# Shaping a minibinder against phosphoenolpyruvate synthase

## The starting design

Our starting design is a 63-residue minibinder with one helix and four strands, modelled against phosphoenolpyruvate synthase.

Target sequence: MLGFRGASRYASPQFRDCFELECIAMRRVRDEIGLTNVEVMIPFVRTVAEAEAVIEVLAQNGLARGNNGLRLIMMCEIPSNALLADQFLQLFDGFSIGSNDLTQLTLGLDRDSALVAAAFDERNPAVKTLLSMAISACTRLGKYVGICGQGPSDHPDLAEWLMDQGIGSISLNPDTVVATWQRLGSARAK

Starting binder: GSSYDGMMMVAPINEEQAEKLLDFFSDIDDDVSITFVYTDDDGNEIFVKISKNDDGELEVRVI

A model of the two together, with the target as the first chain:
């Protein structure tokens, strides 16, 4: 469901009540439990106008940038995010690059379709151009940039290239961390 | 799995902080589901969904 994902849902009246409950829980985690290092990340933001609308709804729910040190991170996963990176970064404190969605949308592919799966390549020069634009914008503005997705894990040359570009964080597949969270959750579930 | 449909918490949190978070969600009555990115001391990022089932029991899932 390409059209109704991420940020468009948060600005939508159909989902406003659910979003407001999530905002209340987030505020309590930060302000009552005191986990003020918790930041908010917003996925699949298509346009700068959509970003502005989501930020306004967040602010109306007590999650404005800077409140109790709150940072807002945007996922960079749509080509527009890289092309207009400076504008998006006026509204956000950094990017987390969603490499799978960025590749899919840049190359016009549905990675789950067997008909075109062989064309999916996160090392494609067009994808790397957008990655370079996003990373450069973040480093130039002194803002966080990380990347998640399977590409850097599958392709050590891509991971090395990203480090040379100045990426701040690469998401890996750490089996021990997964086991820890599953153990903690199982203990709570009894 | 990279299907991220909602607002996410991002934090480099340790095990003590994770326990406080899970206790909080165990205690609330609201049917709230939140996804957050857990970053360990080694810099590994894990997407974790915290929710309650129909019986009000806490569920923690890596996604």
């Amino acid at each position: 469901m390409l059209g109704f994902r991420g940020a468009s849902r948060y600005a939508s009246p159909q989902f406003r009540d659910c979003f407001e409950l999530e905002c209340i829980a987030m505020r309590r985690v930060r302000d009552e439990i005191g986990l003020t290092n918790v930041e908010v990340m917003i996925p699949f933001v298509r346009t700068v106008a959509e970003a502005e609308a989501v930020i306004e709804v967040l602010a109306q729910n007590g999650l404005a940038r800077g409140n109790n040190g709150l940072r807002l991170i945007m996922m960079c996963e749509i080509p527009s995010n890289a092309l207009l990176a400076d504008q998006f970064l006026q509204l956000f404190d950094g990017f987390s690059i969603g490499s799978n969605d960025l590749t899919q949308l840049t190359l016009g592919l549905d990675r789950d379709s067997a008909l075109v799966a062989a064309a999916f390549d996160e090392r494609n020069p067009a994808v790397k151009t957008l990655l370079s634009m996003a990373i450069s914008a973040c480093t130039r503005l002194g803002k966080y940039v990380g990347i998640c997705g399977q590409g850097p894990s599958d392709h050590p040359d891509l991971a090395e290239w990203l480090m040379d570009q100045g990426i701040g964080s690469i998401s890996l597949n750490p089996d021990t961390v997964v086991a820890t969270w599953q153990r903690l959750g199982s203990a709570r579930a009894k | 799995g990279s299907s991220y449909d909602g607002m996410m918490m991002v934090a480099p949190i340790n095990e003590e902080q994770a326990e406080k978070l899970l206790d909080f969600f165990s205690d609330i009555d609201d049917d709230v589901s939140i996804t957050f990115v857990y970053t360990d001391d080694d810099g590994n990022e894990i997407f974790v969904k915290i929710s309650k089932n129909d019986d009000g029991e806490l569920e923690v899932r890596v996604i």

Every structure and every effect on binding described here comes from computation, not experiment.

The binder's first strand pairs with a target strand through backbone hydrogen bonds, M8 to target M41 and V10 to target E39. Just before it, binder M7 nestles among target F19, C23, M26 and V40. The binder's helix sets L21 and F24 against target V29, while its E15 and D23 form salt bridges with target R183 and R188. Binder I13, A18, F36, Y38 and V48 surround target W181.

Each round makes one or more swaps in the current lead, the best design so far. Swaps always name binder residues.

## Round 1: M9L+V32G+Y38F

The predicted affinity conferred by M9L+V32G+Y38F trails that of the current lead. Originally, M9 touches target M26, V29 and V38, V32 touches target L21 and E22, and Y38 lies against target V177 and W181. The variant cannot be placed reliably, so we cannot trace which change matters.

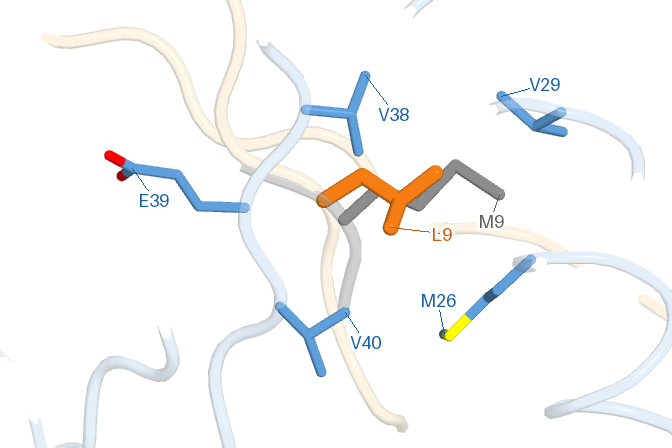
M9L near target M26, V29 and V38, with the old side chain gray, the new one orange and target residues blue. The close-ups each come from a single predicted structure, whose polar contacts are dashed; the text counts only contacts that most of the models share.

## Round 2: Q17E

From Q17E, no effect on affinity is expected. Glutamine and glutamate both rest against target L35. Their similar shapes probably preserve the contact despite the added charge, and we keep the starting design.

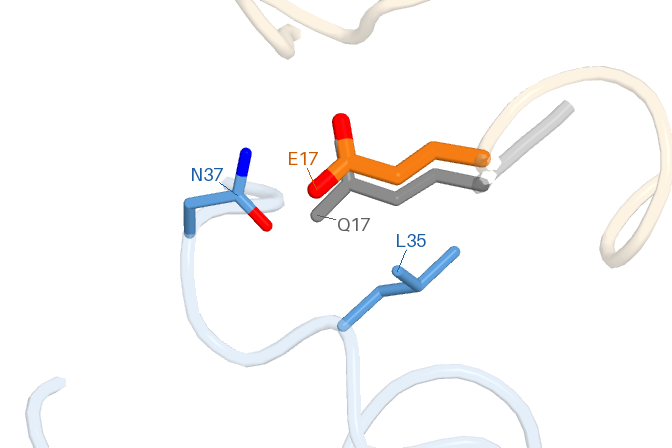
Q17E beside target L35 and N37.

## Round 3: F24W

For F24W, the affinity prediction is a decline from the current lead. F24 fits against target R28, V29 and I33, whereas the tryptophan variant has no dependable placement. The larger ring system may be a poor fit for this helical surface.

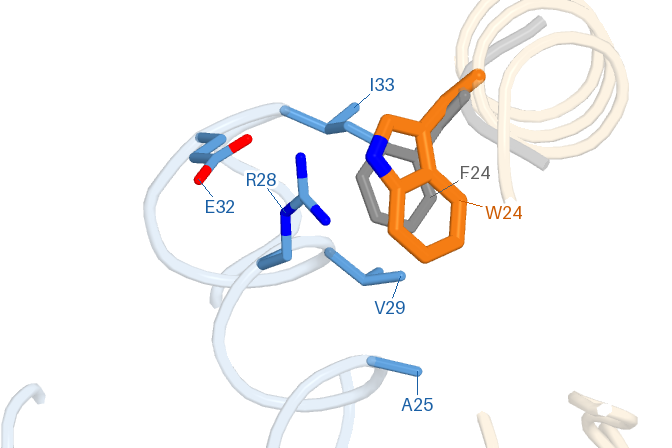
F24W with target R28, V29 and I33.

## Round 4: V10I+I13L+R61E

The modelled affinity with V10I+I13L+R61E exceeds that of the current lead. I10 keeps the backbone bond to target E39 and the contact with target M41, and now reaches target I73, plausibly through its extra carbon. L13 leaves target W181 and only grazes target N37 and V38. Position 61 has no lasting contact before or after. We cannot divide the credit, and all three swaps carry forward.

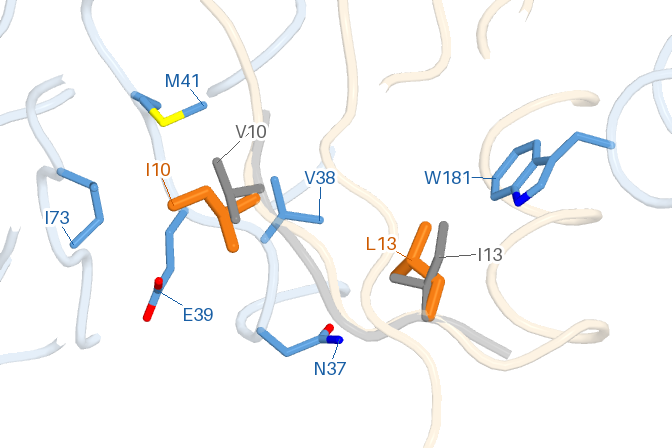
V10I and I13L among target E39, M41, I73 and W181.

## Round 5: A18Q+F24Y+V60I

The effect of A18Q+F24Y+V60I on affinity is predicted to be detrimental. Position 18 still touches target W181, and position 60 still touches target G185. Y24 keeps target R28, V29 and I33 but loses target A25. Adding polar groups beside greasy surfaces could be costly, though no swap is isolated.

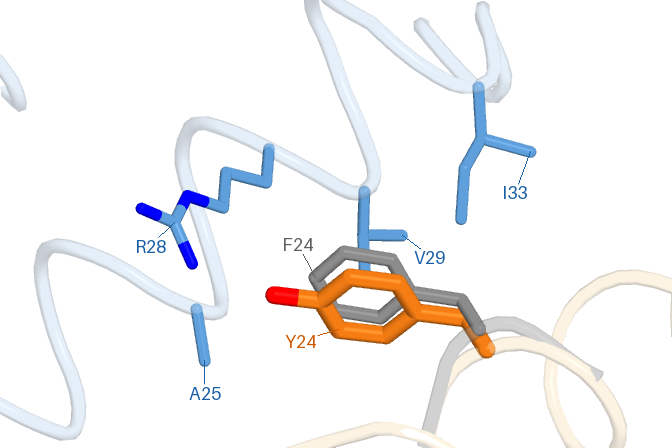
F24Y with target A25, R28, V29 and I33.

## Round 6: V48Y

With V48Y, computed affinity declines from the current lead. Both side chains touch target W181, but binder L21 and L22 lose their contacts with target L35 and R188, respectively. The bulky ring may nudge the binder's helix out of position.

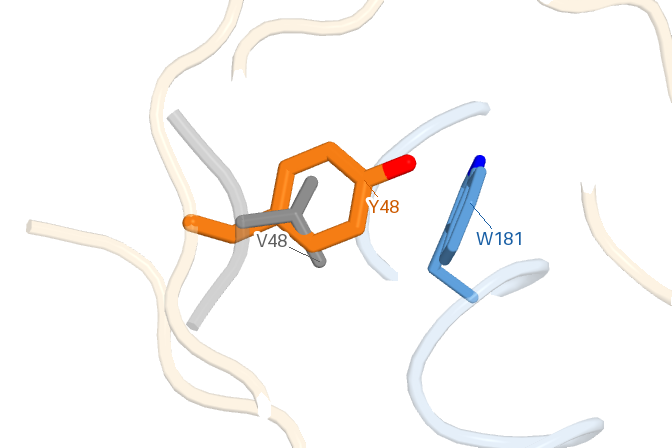
V48Y next to target W181.

## Round 7: D5V+I34L+E45Q

The predicted affinity conferred by D5V+I34L+E45Q roughly equals that of the current lead. Position 5 stays marginal, and position 34 trades target M26 for target E22. Q45 gives up the backbone hydrogen bond to target S171 and merely brushes target C148. That bond seems dispensable here, unless another swap compensates. The lead stands.

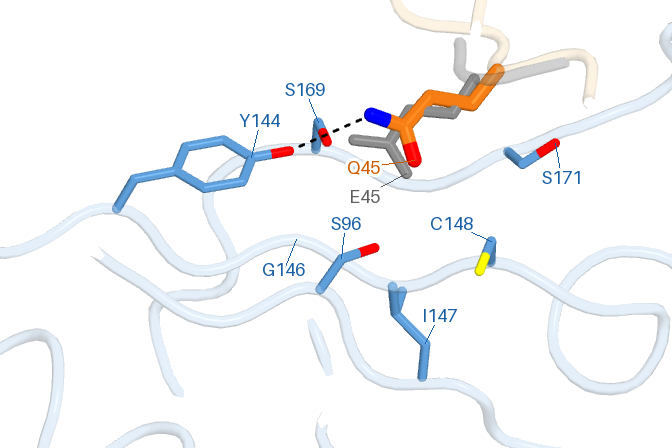
E45Q near target Y144, C148 and S171.

## Round 8: D23N+V48A

D23N+V48A is expected to have essentially no effect on affinity. Neutral N23 loses the salt bridge to target R188, and small A48 loses target W181. Neither contact appears essential, although new contacts from binder D5 and K20 may offset the losses. Neither swap is kept.

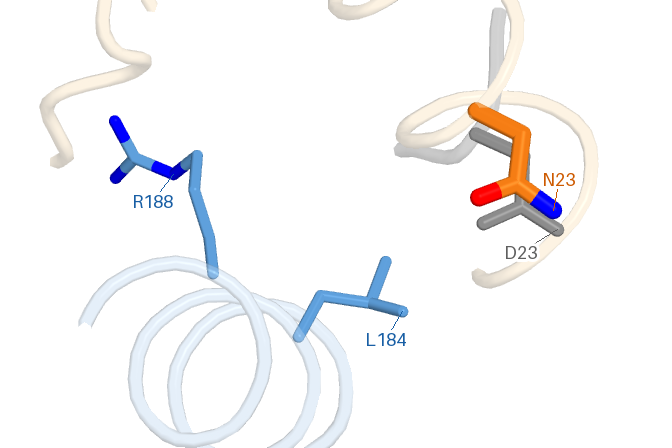
D23N beside target L184 and R188.

## Round 9: Y4F+Q17F+N44R

For Y4F+Q17F+N44R, the prediction is a steep decline in affinity from the current lead. In the lead, Y4 has no stable partner, Q17 touches target L35, and N44 touches target L172. Two of those contact sites receive much larger side chains, but without a trustworthy model of the complex the cause stays open.

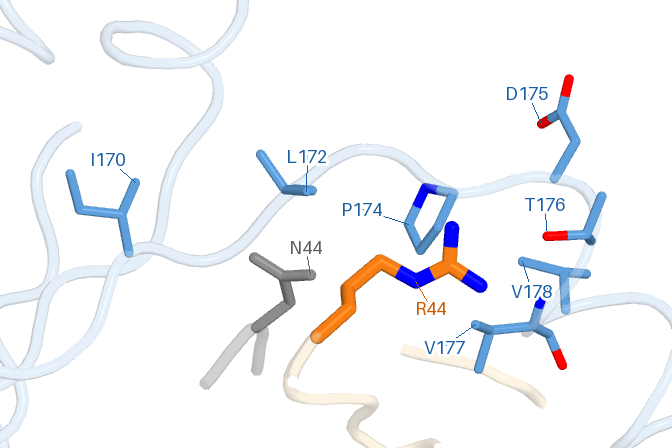
N44R laid onto the earlier design's pose, near target I170, L172 and P174.

## Round 10: F24L+F25L

The modelled affinity with F24L+F25L trails far behind that of the current lead. F24 covers target A25, R28, V29 and I33, and F25 also touches target V29. The variant finds no convincing position. Leucine is hydrophobic too, so the size or flatness of one or both rings probably matters, for the interface or for the binder's fold.

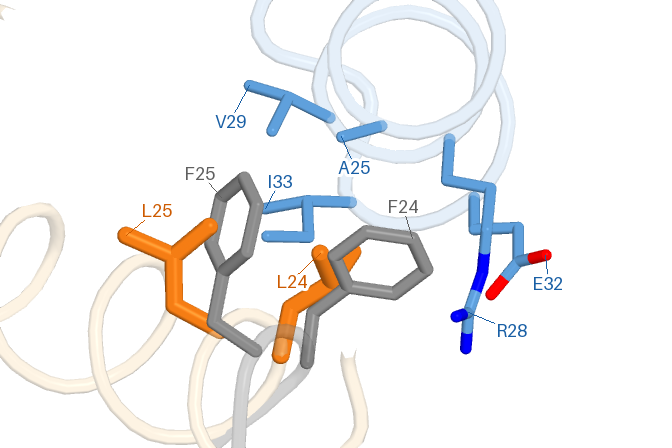
F24L and F25L facing target A25, R28, V29 and I33.

## Round 11: V60W

The predicted effect of V60W on affinity is detrimental. Valine sits over target G185, while tryptophan instead reaches target W181 and Q182. Binder L21, F25 and N44 each lose a contact, suggesting that accommodating the large ring disturbs the fit elsewhere.

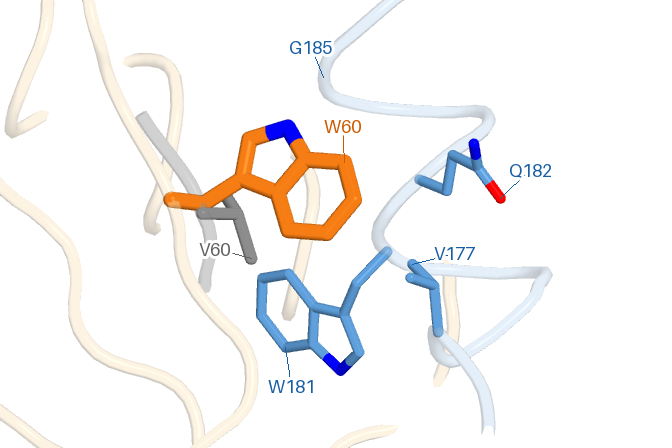
V60W with target W181, Q182 and G185.

## Round 12: L13R+N44Q

With L13R+N44Q, computed affinity falls sharply from the current lead. Beforehand, L13 skims target N37 and V38, and N44 rests on target L172. No reliable arrangement emerges afterward. Both variants that lengthen position 44 do badly, which casts suspicion on that change, but each includes other swaps.

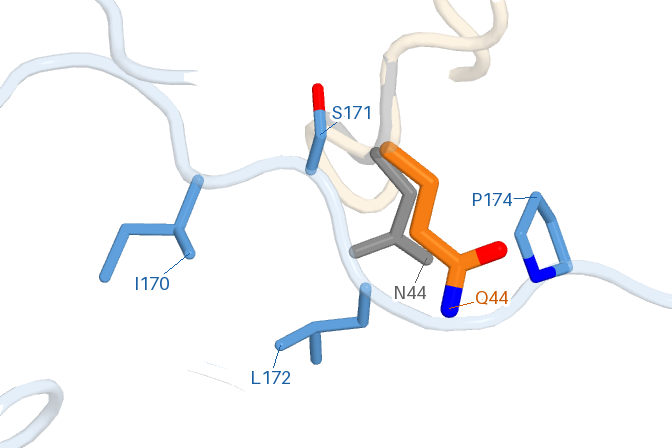
N44Q near target S171 and L172.

## Round 13: Y4S+A18M

The predicted affinity conferred by Y4S+A18M is about level with that of the current lead. S4 gains only a faint touch on target Y10. Methionine extends position 18 from target W181 alone to target V177, T180 and L184 as well, while binder M7 loses its hydrogen bond to target Y10. Wider contact need not mean a better design, and the lead stands.

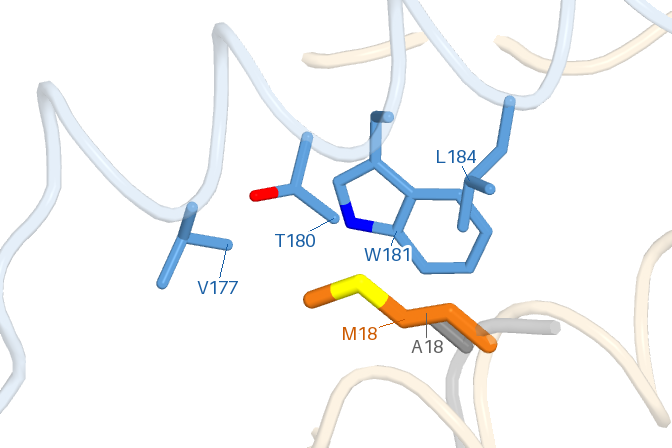
A18M among target V177, T180, W181 and L184.

## Round 14: M8Y+V60I

No real effect on affinity is expected from M8Y+V60I. Y8 retains the backbone pairing with target M41 and the contact with target M75, and adds target P43. I60 adds target W181 and Q182 to its contact with target G185. Hydrogen bonds lost at binder M7 and E45 may cancel these gains. We keep neither swap.

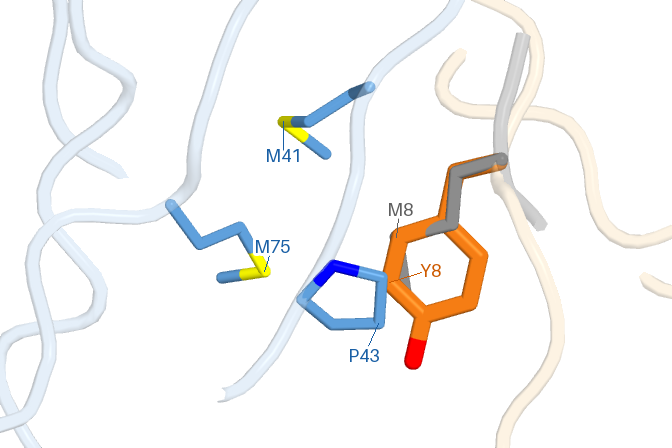
M8Y with target M41, P43 and M75.

## Round 15: I34Y

For I34Y, the affinity prediction is an improvement over the current lead. Isoleucine touches target M26, whereas tyrosine lies against target E22 and A25. Binder M7, M9 and I10 also gain contacts. Leucine reached target E22 in round 7 with no net benefit, so the broad ring may suit this helix face better. This single swap carries forward.

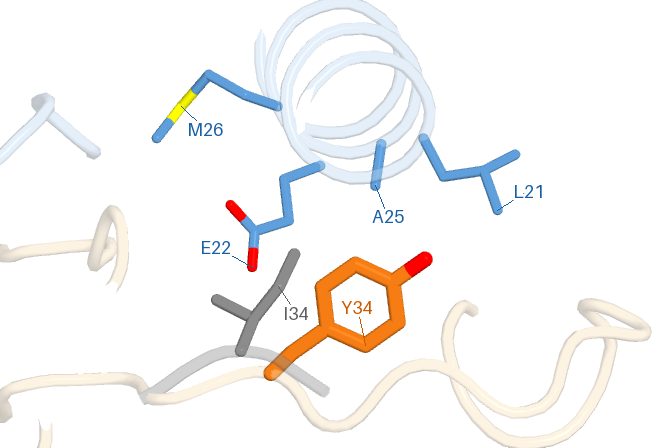
I34Y beside target E22, A25 and M26.

## Round 16: S26A+E57D

The effect of S26A+E57D on affinity is predicted to be beneficial. A26 gives up serine's slight touch on target R188, while the shorter D57 settles against target A189, which glutamate only grazed. Alanine generally stabilizes helices, which may help, but these small contact changes do not clearly explain the gain. Both swaps are kept.

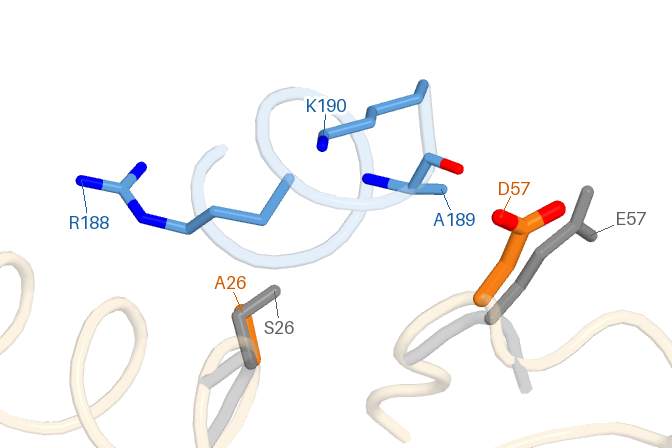
E57D and S26A near target R188, A189 and K190.

## The resulting design

The best design carries V10I+I13L+S26A+I34Y+E57D+R61E. Its predicted affinity is far better than that of the start, and its interface is modelled with confidence.

Final binder: GSSYDGMMMIAPLNEEQAEKLLDFFADIDDDVSYTFVYTDDDGNEIFVKISKNDDGDLEVEVI

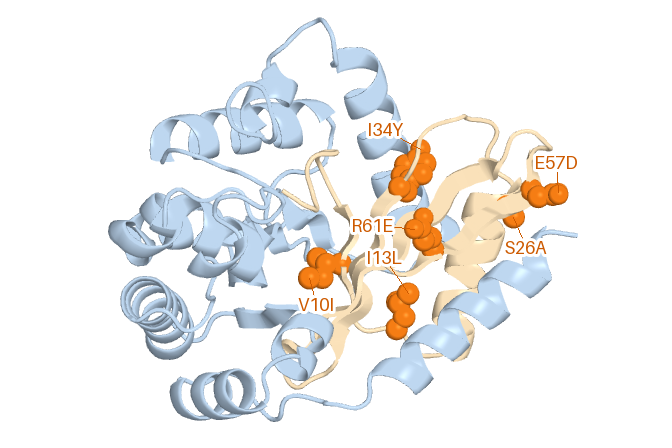
The whole final complex, with the target pale blue, the binder pale orange and the side chains that differ from the start as orange spheres.

## What this target wants

The predictions favor a binder that pairs its backbone with target E39 and M41 and carries hydrophobic side chains along positions 7 to 10. Isoleucine at 10 reaches target I73, though it was tried only alongside other swaps. In the final model, binder residues 42 to 45 supply further hydrogen bonds, including backbone pairing with target I147, G149 and G168.

Against the target helix spanning E22 to I33, the predictions favor aromatic rings: phenylalanine at binder positions 24 and 25, and tyrosine at 34, the only gain traced to a single swap. Every variant replacing F24 fares worse.

Around target W181, the models favor keeping binder F36 and Y38, with modest hydrophobic side chains at 48 and 60. Tyrosine at 48 and tryptophan at 60 are the clearest things to avoid there. Longer side chains at 44 are also suspect. Near target R188 and A189, the favored combination is alanine at binder position 26 with aspartate at 57, while charge at 17 and 23 appears to matter little.